Nanobody variants against a Bacillota NUDIX hydrolase

Target, NUDIX hydrolase (the sequence may be one domain of it): MRMECALMSELIDLYNQDRQSLCRKVDRNAYLFQPNEFMMYVLAILENEEGKFLVTRRSLNKKWAAGAWEMPGGGAKSGETSEEAIQREVKEETNLDVQNGQVVYSYFNEDETRHDNYFVDIYRFKFDFKLSDVTLNAKESIDCKFVSLEELVTMHKDQPFLHFERIMKALQQKK
Starting binder, a nanobody (VHH) of 113 residues: QVQLQESGGGLVQPGGSLRLSCAASGTIISDSLMGWYRQAPGKERELVASILFTGFIVYAESVEGRFTISRDNVKNTLYLQMNSLKPEDTAMYYCRDILTDSWGQGTQVTVSS

This is the structural model for those sequences.
């Protein structure tokens, strides 16, 4: 008689509110965040030479915000730096290779009720790429397009764009 | 802390005009996404117009061509010029700094003969 093994879940690192590693790795799905304990998320603003941004549409099979428009990103894995995490997420979601990005905005979320504690680094990459250079991971995204800043505001009016306010704050920064 | 104070509401006849003002402190409105919202009795609060830090403007379809959003960056004040007012424009009007999710207390606009 065979015993079923538990599936291994994604390991993440914990950080304090000063973004210092607590030198602990935990199972994201099994850990209850305590006050002043945070995981790291990353988000990419991918800008072409025309000043337009790549946006992707979440798969209809997603548990949260299915079919919503967003920018590429995700949670950092244990052992990753912020830059390593964003390079991996962009590669996995779009097949684009990015380097030398700049963090242009960071923010914290702490929810004592849900224990939903994280910080987000928003990166900006500007390089010459075309929509034909993008290959989506069909498990993650069903569509993509280039949008201007004005189109992003208009999209959000018609259908909420994920993390809109944070992305707008990131784009507010000079560069 | 962000403080937003609306003024300029009142009673007006159909076809009339009003100009709403929103004095802001604790935020620089030219660096944000500023908006006017309204809420009629028994209805949800809805966006009327917004102006981005680039100057890009968005209007609700129901007010396009009749309302004009603007700002005075020296006075740090947001405006809504409302022309050709209709009874369906009757609502409490709110100023909002969308990027900080800060709201004013509202000013009543009533369009009635």
């Amino acid at each position: 008689m065979r015993m079923e093994c538990a599936l291994m879940s994604e390991l993440i690192d914990l950080y304090n509110q000063d973004r210092q590693s607590l030198c602990r790795k935990v199972d994201r799905n099994a850990y209850l965040f305590q006050p002043n304990e945070f995981m790291m998320y990353v988000l990419a603003i991918l800008e072409n030479e025309e000043g337009k941004f790549l946006v992707t549409r979440r798969s209809l099979n997603k548990k949260w915000a299915a079919g919503a428009w967003e920018m590429p990103g995700g949670g950092a894995k244990s052992g990753e730096t912020s830059e390593e995490a964003i390079q991996r997420e962009v590669k996995e979601e779009t097949n684009l290779d990015v380097q030398n990005g700049q963090v242009v905005y960071s923010y914290f979320n702490e929810d004592e009720t849900r224990h939903d504690n994280y910080f987000v680094d928003i990166y900006r990459f500007k390089f010459d790429f075309k929509l034909s250079d993008v290959t989506l991971n069909a498990k993650e995204s069903i569509d993509c397009k280039f949008v201007s800043l004005e189109e992003l505001v208009t999209m959000h009016k018609d259908q909420p764009f994920l993390h809109f306010e944070r992305i707008m704050k990131a784009l507010q920064q000079k560069k | 802390q962000v403080q937003l104070q609306e003024s300029g509401g009142g009673l007006v006849q159909p076809g009339g005009s009003l100009r709403l003002s929103c004095a802001a402190s604790g935020t620089i409105i030219s660096d944000s996404l500023m908006g006017w919202y309204r809420q009629a009795p028994g209805k949800e609060r809805e966006l009327v117009a917004s102006i981005l830090f680039t100057g890009f403007i968005v209007y609700a379809e129901s007010v396009e061509g009749r309302f004009t959003i603007s700002r005075d960056n020296v006075k740090n004040t947001l405006y809504l010029q409302m022309n050709s007012l209709k009874p369906e424009d009757t609502a409490m009007y709110y100023c909002r700094d969308i990027l900080t999710d800060s709201w004013g207390q509202g000013t009543q606009v009533t369009v009635s003969s």

Both chains were numbered sequentially as shown, so the nanobody positions do not follow an antibody numbering scheme. NUDIX hydrolases typically cleave nucleoside diphosphates linked to another group. The site lay on helical parts of the target, between Leu149 and Gln172. It mixed greasy side chains (Leu149, Val153, Phe164, Met168, Leu171) with charged ones (Glu150, Lys157, Glu165, Lys169) and the polar Gln172. Both the structures and the outcomes below were computed, not measured, so every effect on binding should be read as a prediction from a model.

In the starting design, all three CDR loops of the nanobody met this surface. CDR1 supplied Asp31 and Leu33, CDR2 supplied Leu52, Phe53, Phe56 and Val58, and CDR3 supplied Leu99. Framework residue Leu47 rested against the target's Lys157. Each variant below was built on the baseline, meaning the best design up to that point.

The first variant carried Ser32His, in CDR1. Ser32 was a small polar residue that only grazed the target's Gln172. When Ser32His was introduced into the baseline, predicted binding to the target declined, and the baseline stayed as it was. The model did not place His32 reliably, so the contacts do not explain the drop. The much larger side chain may simply have been hard to fit where serine had sat.

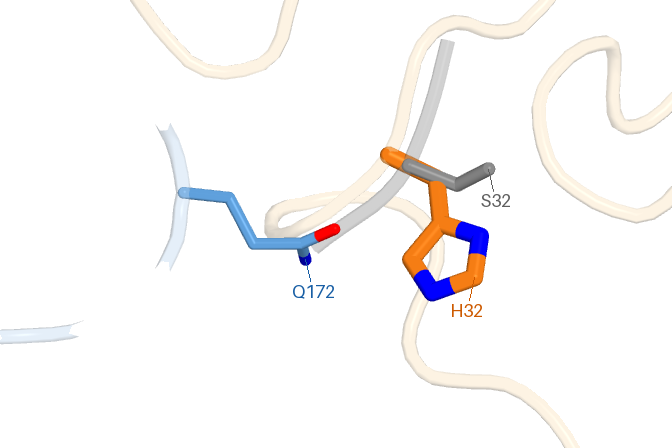
Close-up of Ser32His near target residue Gln172, with the old side chain in gray, the new one in orange and the target in blue. Only one of the repeated predictions is pictured each time, with dashes for its possible hydrogen bonds; the text counts only contacts that most of the models share.

The next variant joined two mutations, Leu33Phe + Phe53Trp. Leu33, in CDR1, packed against the target's Phe164, while Phe53, in CDR2, lay against Leu149 and Gln172. What the pair did, basically, was boost predicted binding by a large margin, and the double mutant became the baseline. Phe33 now reached Val153, Phe164 and Met168, and Trp53 touched Leu149, Met168, Leu171 and Gln172. Thr54 gained a hydrogen bond to Glu150, the backbone of Tyr59 gained one to Lys157, and Ile98 came to rest on Glu165, while Leu47 left Lys157. Larger aromatic side chains probably covered more of the greasy surface, but the two mutations were not separated here.

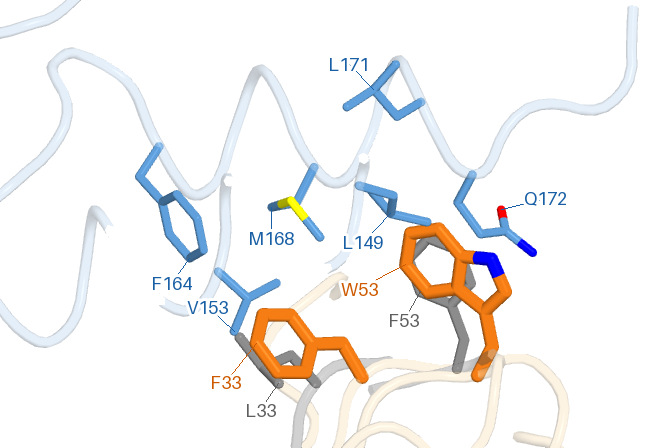
Close-up of Leu33Phe + Phe53Trp with target residues Leu149, Val153, Phe164, Met168, Leu171 and Gln172.

Another double mutant followed, Asp31Ala + Leu52Phe. Asp31, in CDR1, made a hydrogen bond to the target's Gln172 through its backbone, and Leu52, in CDR2, packed on Leu149 and Val153. In the presence of Asp31Ala + Leu52Phe, predicted binding to the target appeared severely diminished, and the baseline was kept. Neither new residue was placed with confidence, so the model offers no clear cause. The extra bulk of phenylalanine may have been unwelcome at position 52, but the loss cannot be assigned to either mutation alone.

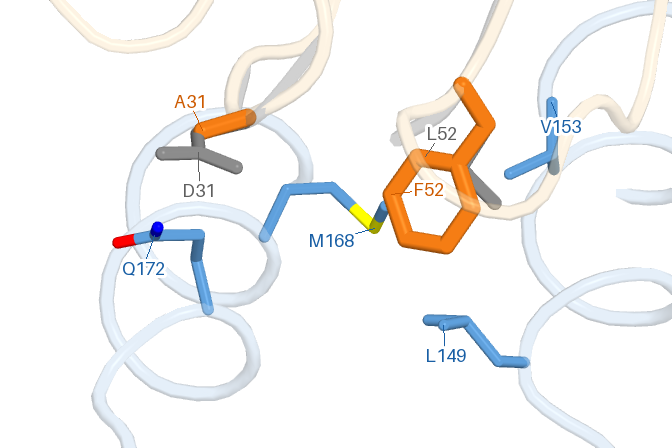
Close-up of Asp31Ala + Leu52Phe, the variant laid onto the earlier design's pose, with target residues Leu149, Val153, Met168 and Gln172.

Val58Gln changed a residue near the end of CDR2. Val58 was a small greasy side chain resting on the target's Lys157. In this binder, Val58Gln boosted predicted binding, and it was carried forward into the baseline. Gln58 kept the contact with Lys157 and added one with Val153. Glutamine is longer than valine and has a polar end, which probably suited a spot shared by a greasy residue and a charged one.

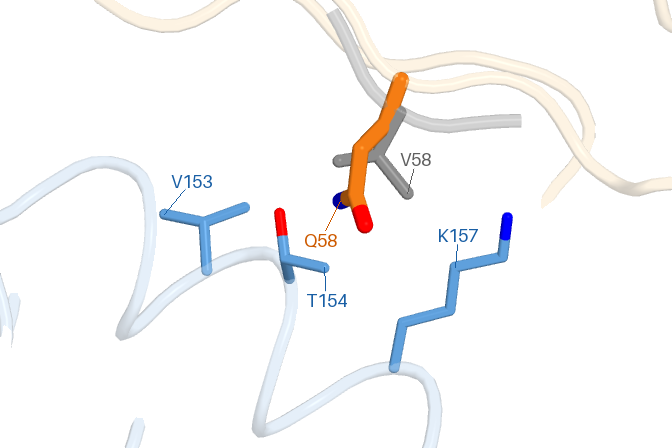
Close-up of Val58Gln with target residues Val153, Thr154 and Lys157.

Trp53Leu returned to CDR2. Trp53 was touching Leu149, Met168, Leu171, Gln172 and Lys175 on the target. When Trp53Leu was introduced into the baseline, predicted binding declined sharply, and tryptophan was retained. Leu53 had no dependable position in the model. Leucine is greasy too, so the likely loss was the size and aromatic surface of tryptophan.

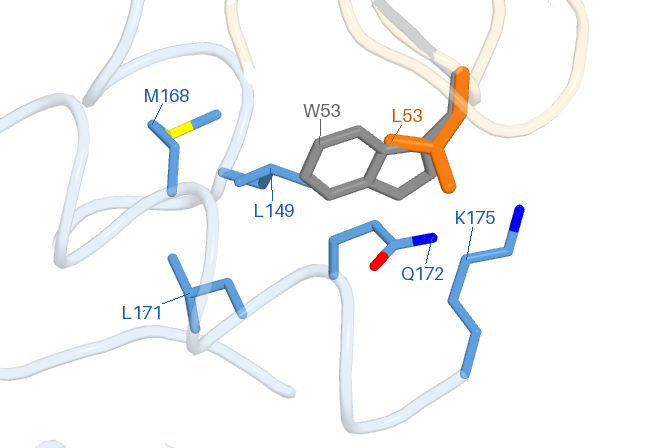
Close-up of Trp53Leu, the variant laid onto the earlier design's pose, with target residues Leu149, Met168, Leu171, Gln172 and Lys175.

Leu52Tyr tested position 52 by itself. The leucine there still packed on the target's Leu149 and Val153. What Leu52Tyr did, basically, was reduce predicted binding by a wide margin, and the baseline did not change. The model was unsure where Tyr52 went. Tyrosine is bulkier than leucine and carries a polar hydroxyl, and either feature could have fitted poorly against two greasy neighbors.

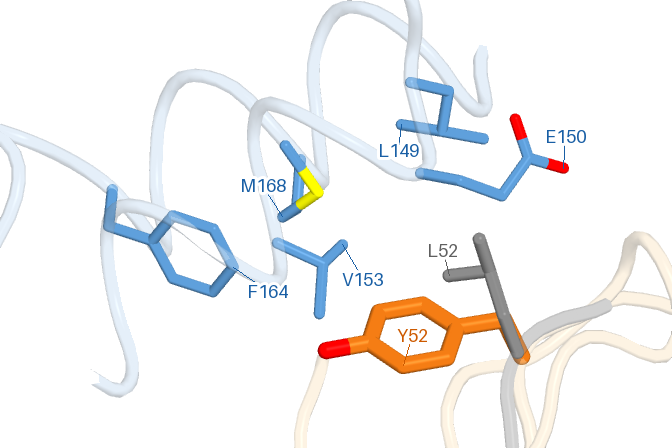
Close-up of Leu52Tyr with target residues Leu149, Glu150, Val153, Phe164 and Met168.

Ile98Val was a small trim in CDR3, removing one carbon from a side chain that rested on the target's Glu165. In the presence of Ile98Val, predicted binding to the target appeared essentially unaffected, and the baseline kept its isoleucine. Val98 held the same contact with Glu165, and Leu47 regained its contact with Lys157. The two side chains are alike in shape and character, which probably explains the small effect.

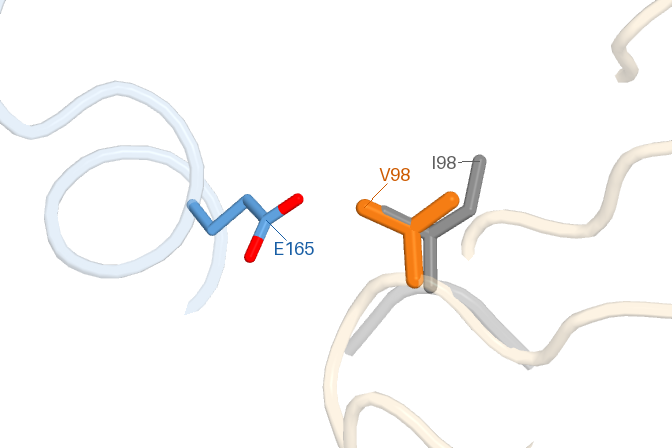
Close-up of Ile98Val with target residue Glu165.

Gln58Phe put an aromatic ring at position 58, where Gln58 had been touching Val153 and Lys157. In this binder, Gln58Phe greatly reduced predicted binding, and Gln58 remained in the baseline. Phe58 touched Lys157 but no longer Val153. Two hydrogen bonds nearby also vanished, the one from Thr54 to Glu150 and the one from the backbone of Tyr59 to Lys157. The bulky, nonpolar ring probably disturbed its surroundings as well as giving up the polar end of glutamine.

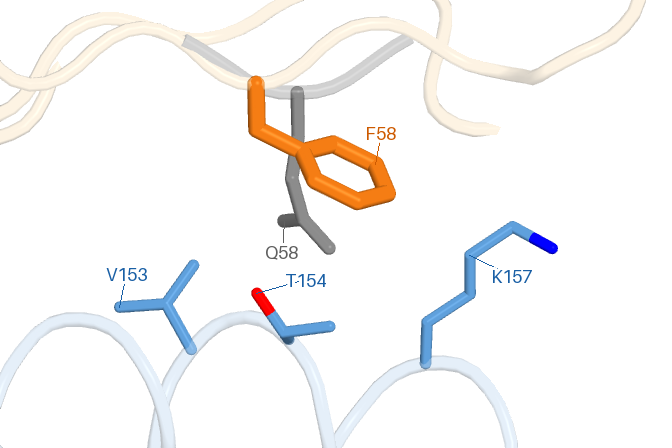
Close-up of Gln58Phe with target residues Val153, Thr154 and Lys157.

Thr54Asn + Leu99Lys changed CDR2 and CDR3 together. Thr54 held a hydrogen bond to the target's Glu150, and Leu99 packed on Met168, Lys169 and Gln172. When Thr54Asn + Leu99Lys was introduced into the baseline, predicted binding fell heavily, and the pair was not adopted. Asn54 kept the bond to Glu150, whereas Lys99 touched only Gln172. In CDR1, the backbone bond to Gln172 passed from Asp31 to Phe33. A positive charge close to the target's Lys169 was probably unfavorable, though this pair alone cannot show how much each mutation cost.

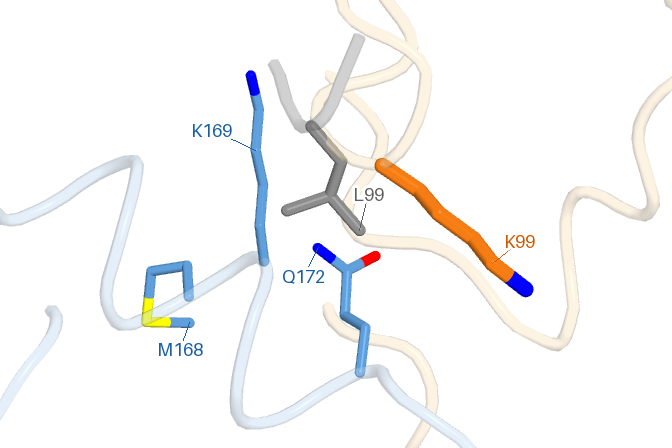
Close-up of Leu99Lys, from the variant Thr54Asn + Leu99Lys, with target residues Met168, Lys169 and Gln172.

Leu99Glu placed the opposite charge at position 99, again replacing the leucine that packed on Met168, Lys169 and Gln172. What Leu99Glu did, basically, was cut predicted binding severely, and the baseline stood. One might have hoped for a salt bridge with Lys169, but the model gave Glu99 no reliable position. A charged side chain was probably a poor substitute for a greasy one beside Met168.

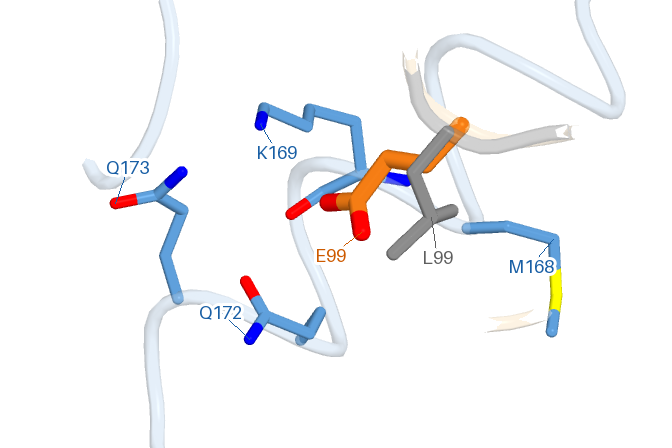
Close-up of Leu99Glu, the variant laid onto the earlier design's pose, with target residues Met168, Lys169, Gln172 and Gln173.

Arg96Tyr affected the start of CDR3, where Arg96 formed a salt bridge with the target's Glu165. In the presence of Arg96Tyr, predicted binding to the target appeared diminished, and the arginine was kept. Tyr96 made no lasting contact with the target, although Leu47 again touched Lys157. Tyrosine has no positive charge to pair with Glu165, and that is the likely reason.

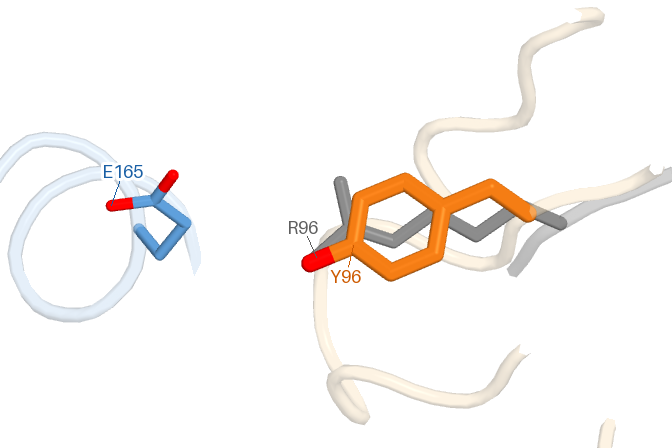
Close-up of Arg96Tyr with target residue Glu165.

Leu99Pro swapped the same CDR3 leucine, with its contacts to Met168, Lys169 and Gln172, for a compact, rigid residue. In this binder, Leu99Pro boosted predicted binding, and it joined the baseline. Pro99 touched the same three target residues. Around it, Leu47 met Lys157, Arg96 added packing on Glu165, and Ile98 moved from Glu165 to Phe164, while the backbone bond from Tyr59 to Lys157 was lost. Proline stayed nonpolar, and its stiffness may have helped to hold the loop in place.

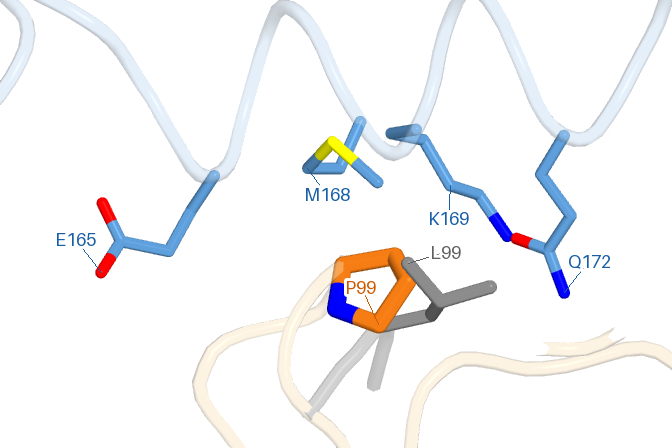
Close-up of Leu99Pro with target residues Glu165, Met168, Lys169 and Gln172.

Thr100Asp changed the neighboring CDR3 residue, which had been resting on the target's Lys169. When Thr100Asp was introduced into the baseline, predicted binding improved, and the aspartate was carried forward. Asp100 formed a salt bridge with Lys169, and Ser32 gained a hydrogen bond to Gln172. The pairing of opposite charges is the likely reason.

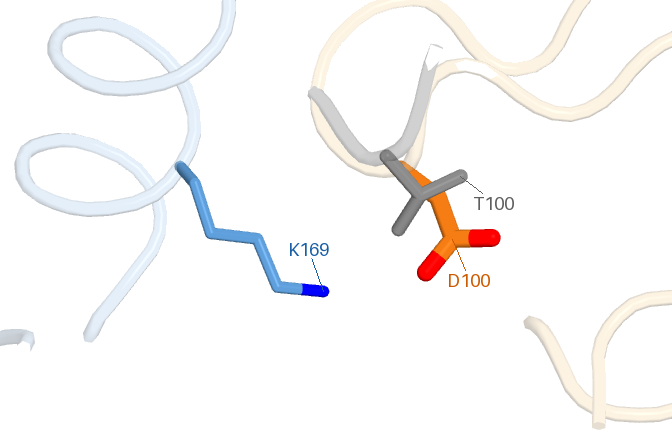
Close-up of Thr100Asp with target residue Lys169.

Asp100Ile exchanged that aspartate, and its salt bridge with Lys169, for a greasy side chain. What Asp100Ile did, basically, was reduce predicted binding, so Asp100 stayed. Ile100 still packed on Lys169, but the salt bridge was gone, as were the bond from Ser32 to Gln172 and the contact between Pro99 and Gln172. Packing alone probably did not make up for the lost charge pairing.

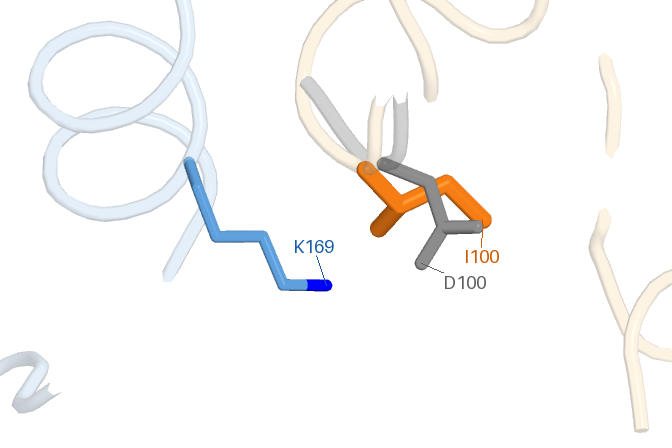
Close-up of Asp100Ile with target residue Lys169.

Thr54Val replaced the CDR2 threonine that made a hydrogen bond to Glu150 with a residue of nearly the same size. In the presence of Thr54Val, predicted binding to the target appeared diminished, and the baseline was unchanged. Val54 made only slight contact with Leu149 and Glu150. Valine has no hydroxyl, so the missing hydrogen bond is the probable cause.

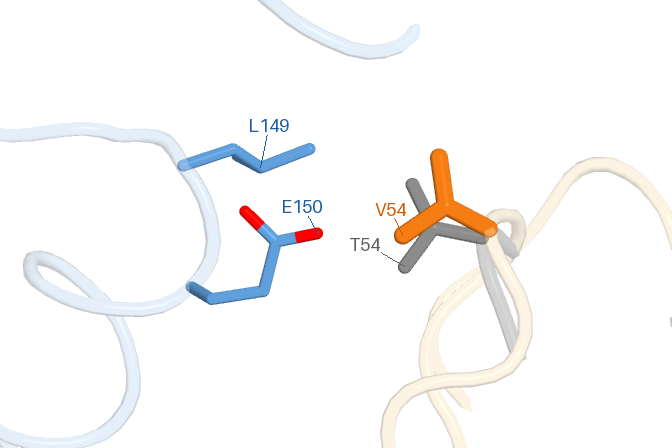
Close-up of Thr54Val with target residues Leu149 and Glu150.

The best design overall was therefore the baseline reached with Thr100Asp. It differed from the start by Leu33Phe, Phe53Trp, Val58Gln, Leu99Pro and Thr100Asp, and was predicted to bind far better.

Best design: QVQLQESGGGLVQPGGSLRLSCAASGTIISDSFMGWYRQAPGKERELVASILWTGFIQYAESVEGRFTISRDNVKNTLYLQMNSLKPEDTAMYYCRDIPDDSWGQGTQVTVSS

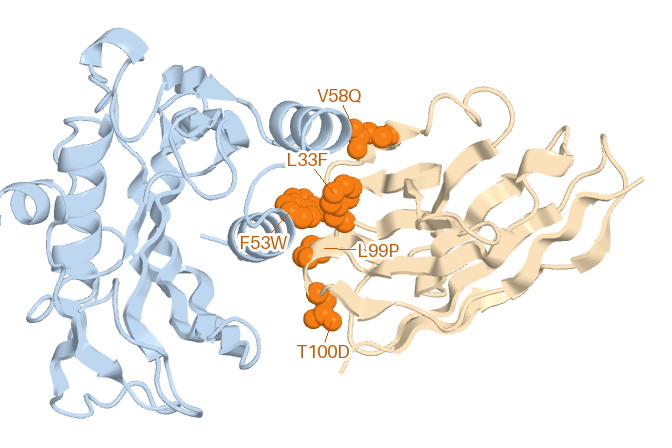
The whole final complex, with the target in pale blue, the binder in pale orange and the side chains that differ from the start as orange spheres.

For this target, the predictions favor a greasy center with polar and charged contacts around it. Position 53 appears to want a large aromatic side chain: tryptophan was far better than leucine, while its gain over phenylalanine came together with Leu33Phe. Phenylalanine at 33 fits the same greasy patch but was never tested alone. Position 52 favors leucine, and tyrosine there is best avoided; phenylalanine is doubtful, having been tried only alongside Asp31Ala. At 58, glutamine was preferred to both valine and phenylalanine.

The charged contacts call for matching partners, Arg96 for the target's Glu165 and Asp100 for its Lys169. Thr54 is worth keeping for its hydrogen bond to Glu150. Position 99 favors a nonpolar residue, proline ahead of leucine. Glutamate there was strongly disfavored, and lysine looks risky, though it was tried only with Thr54Asn. Ser32 is better left small than changed to histidine, while position 98 seems to tolerate either isoleucine or valine.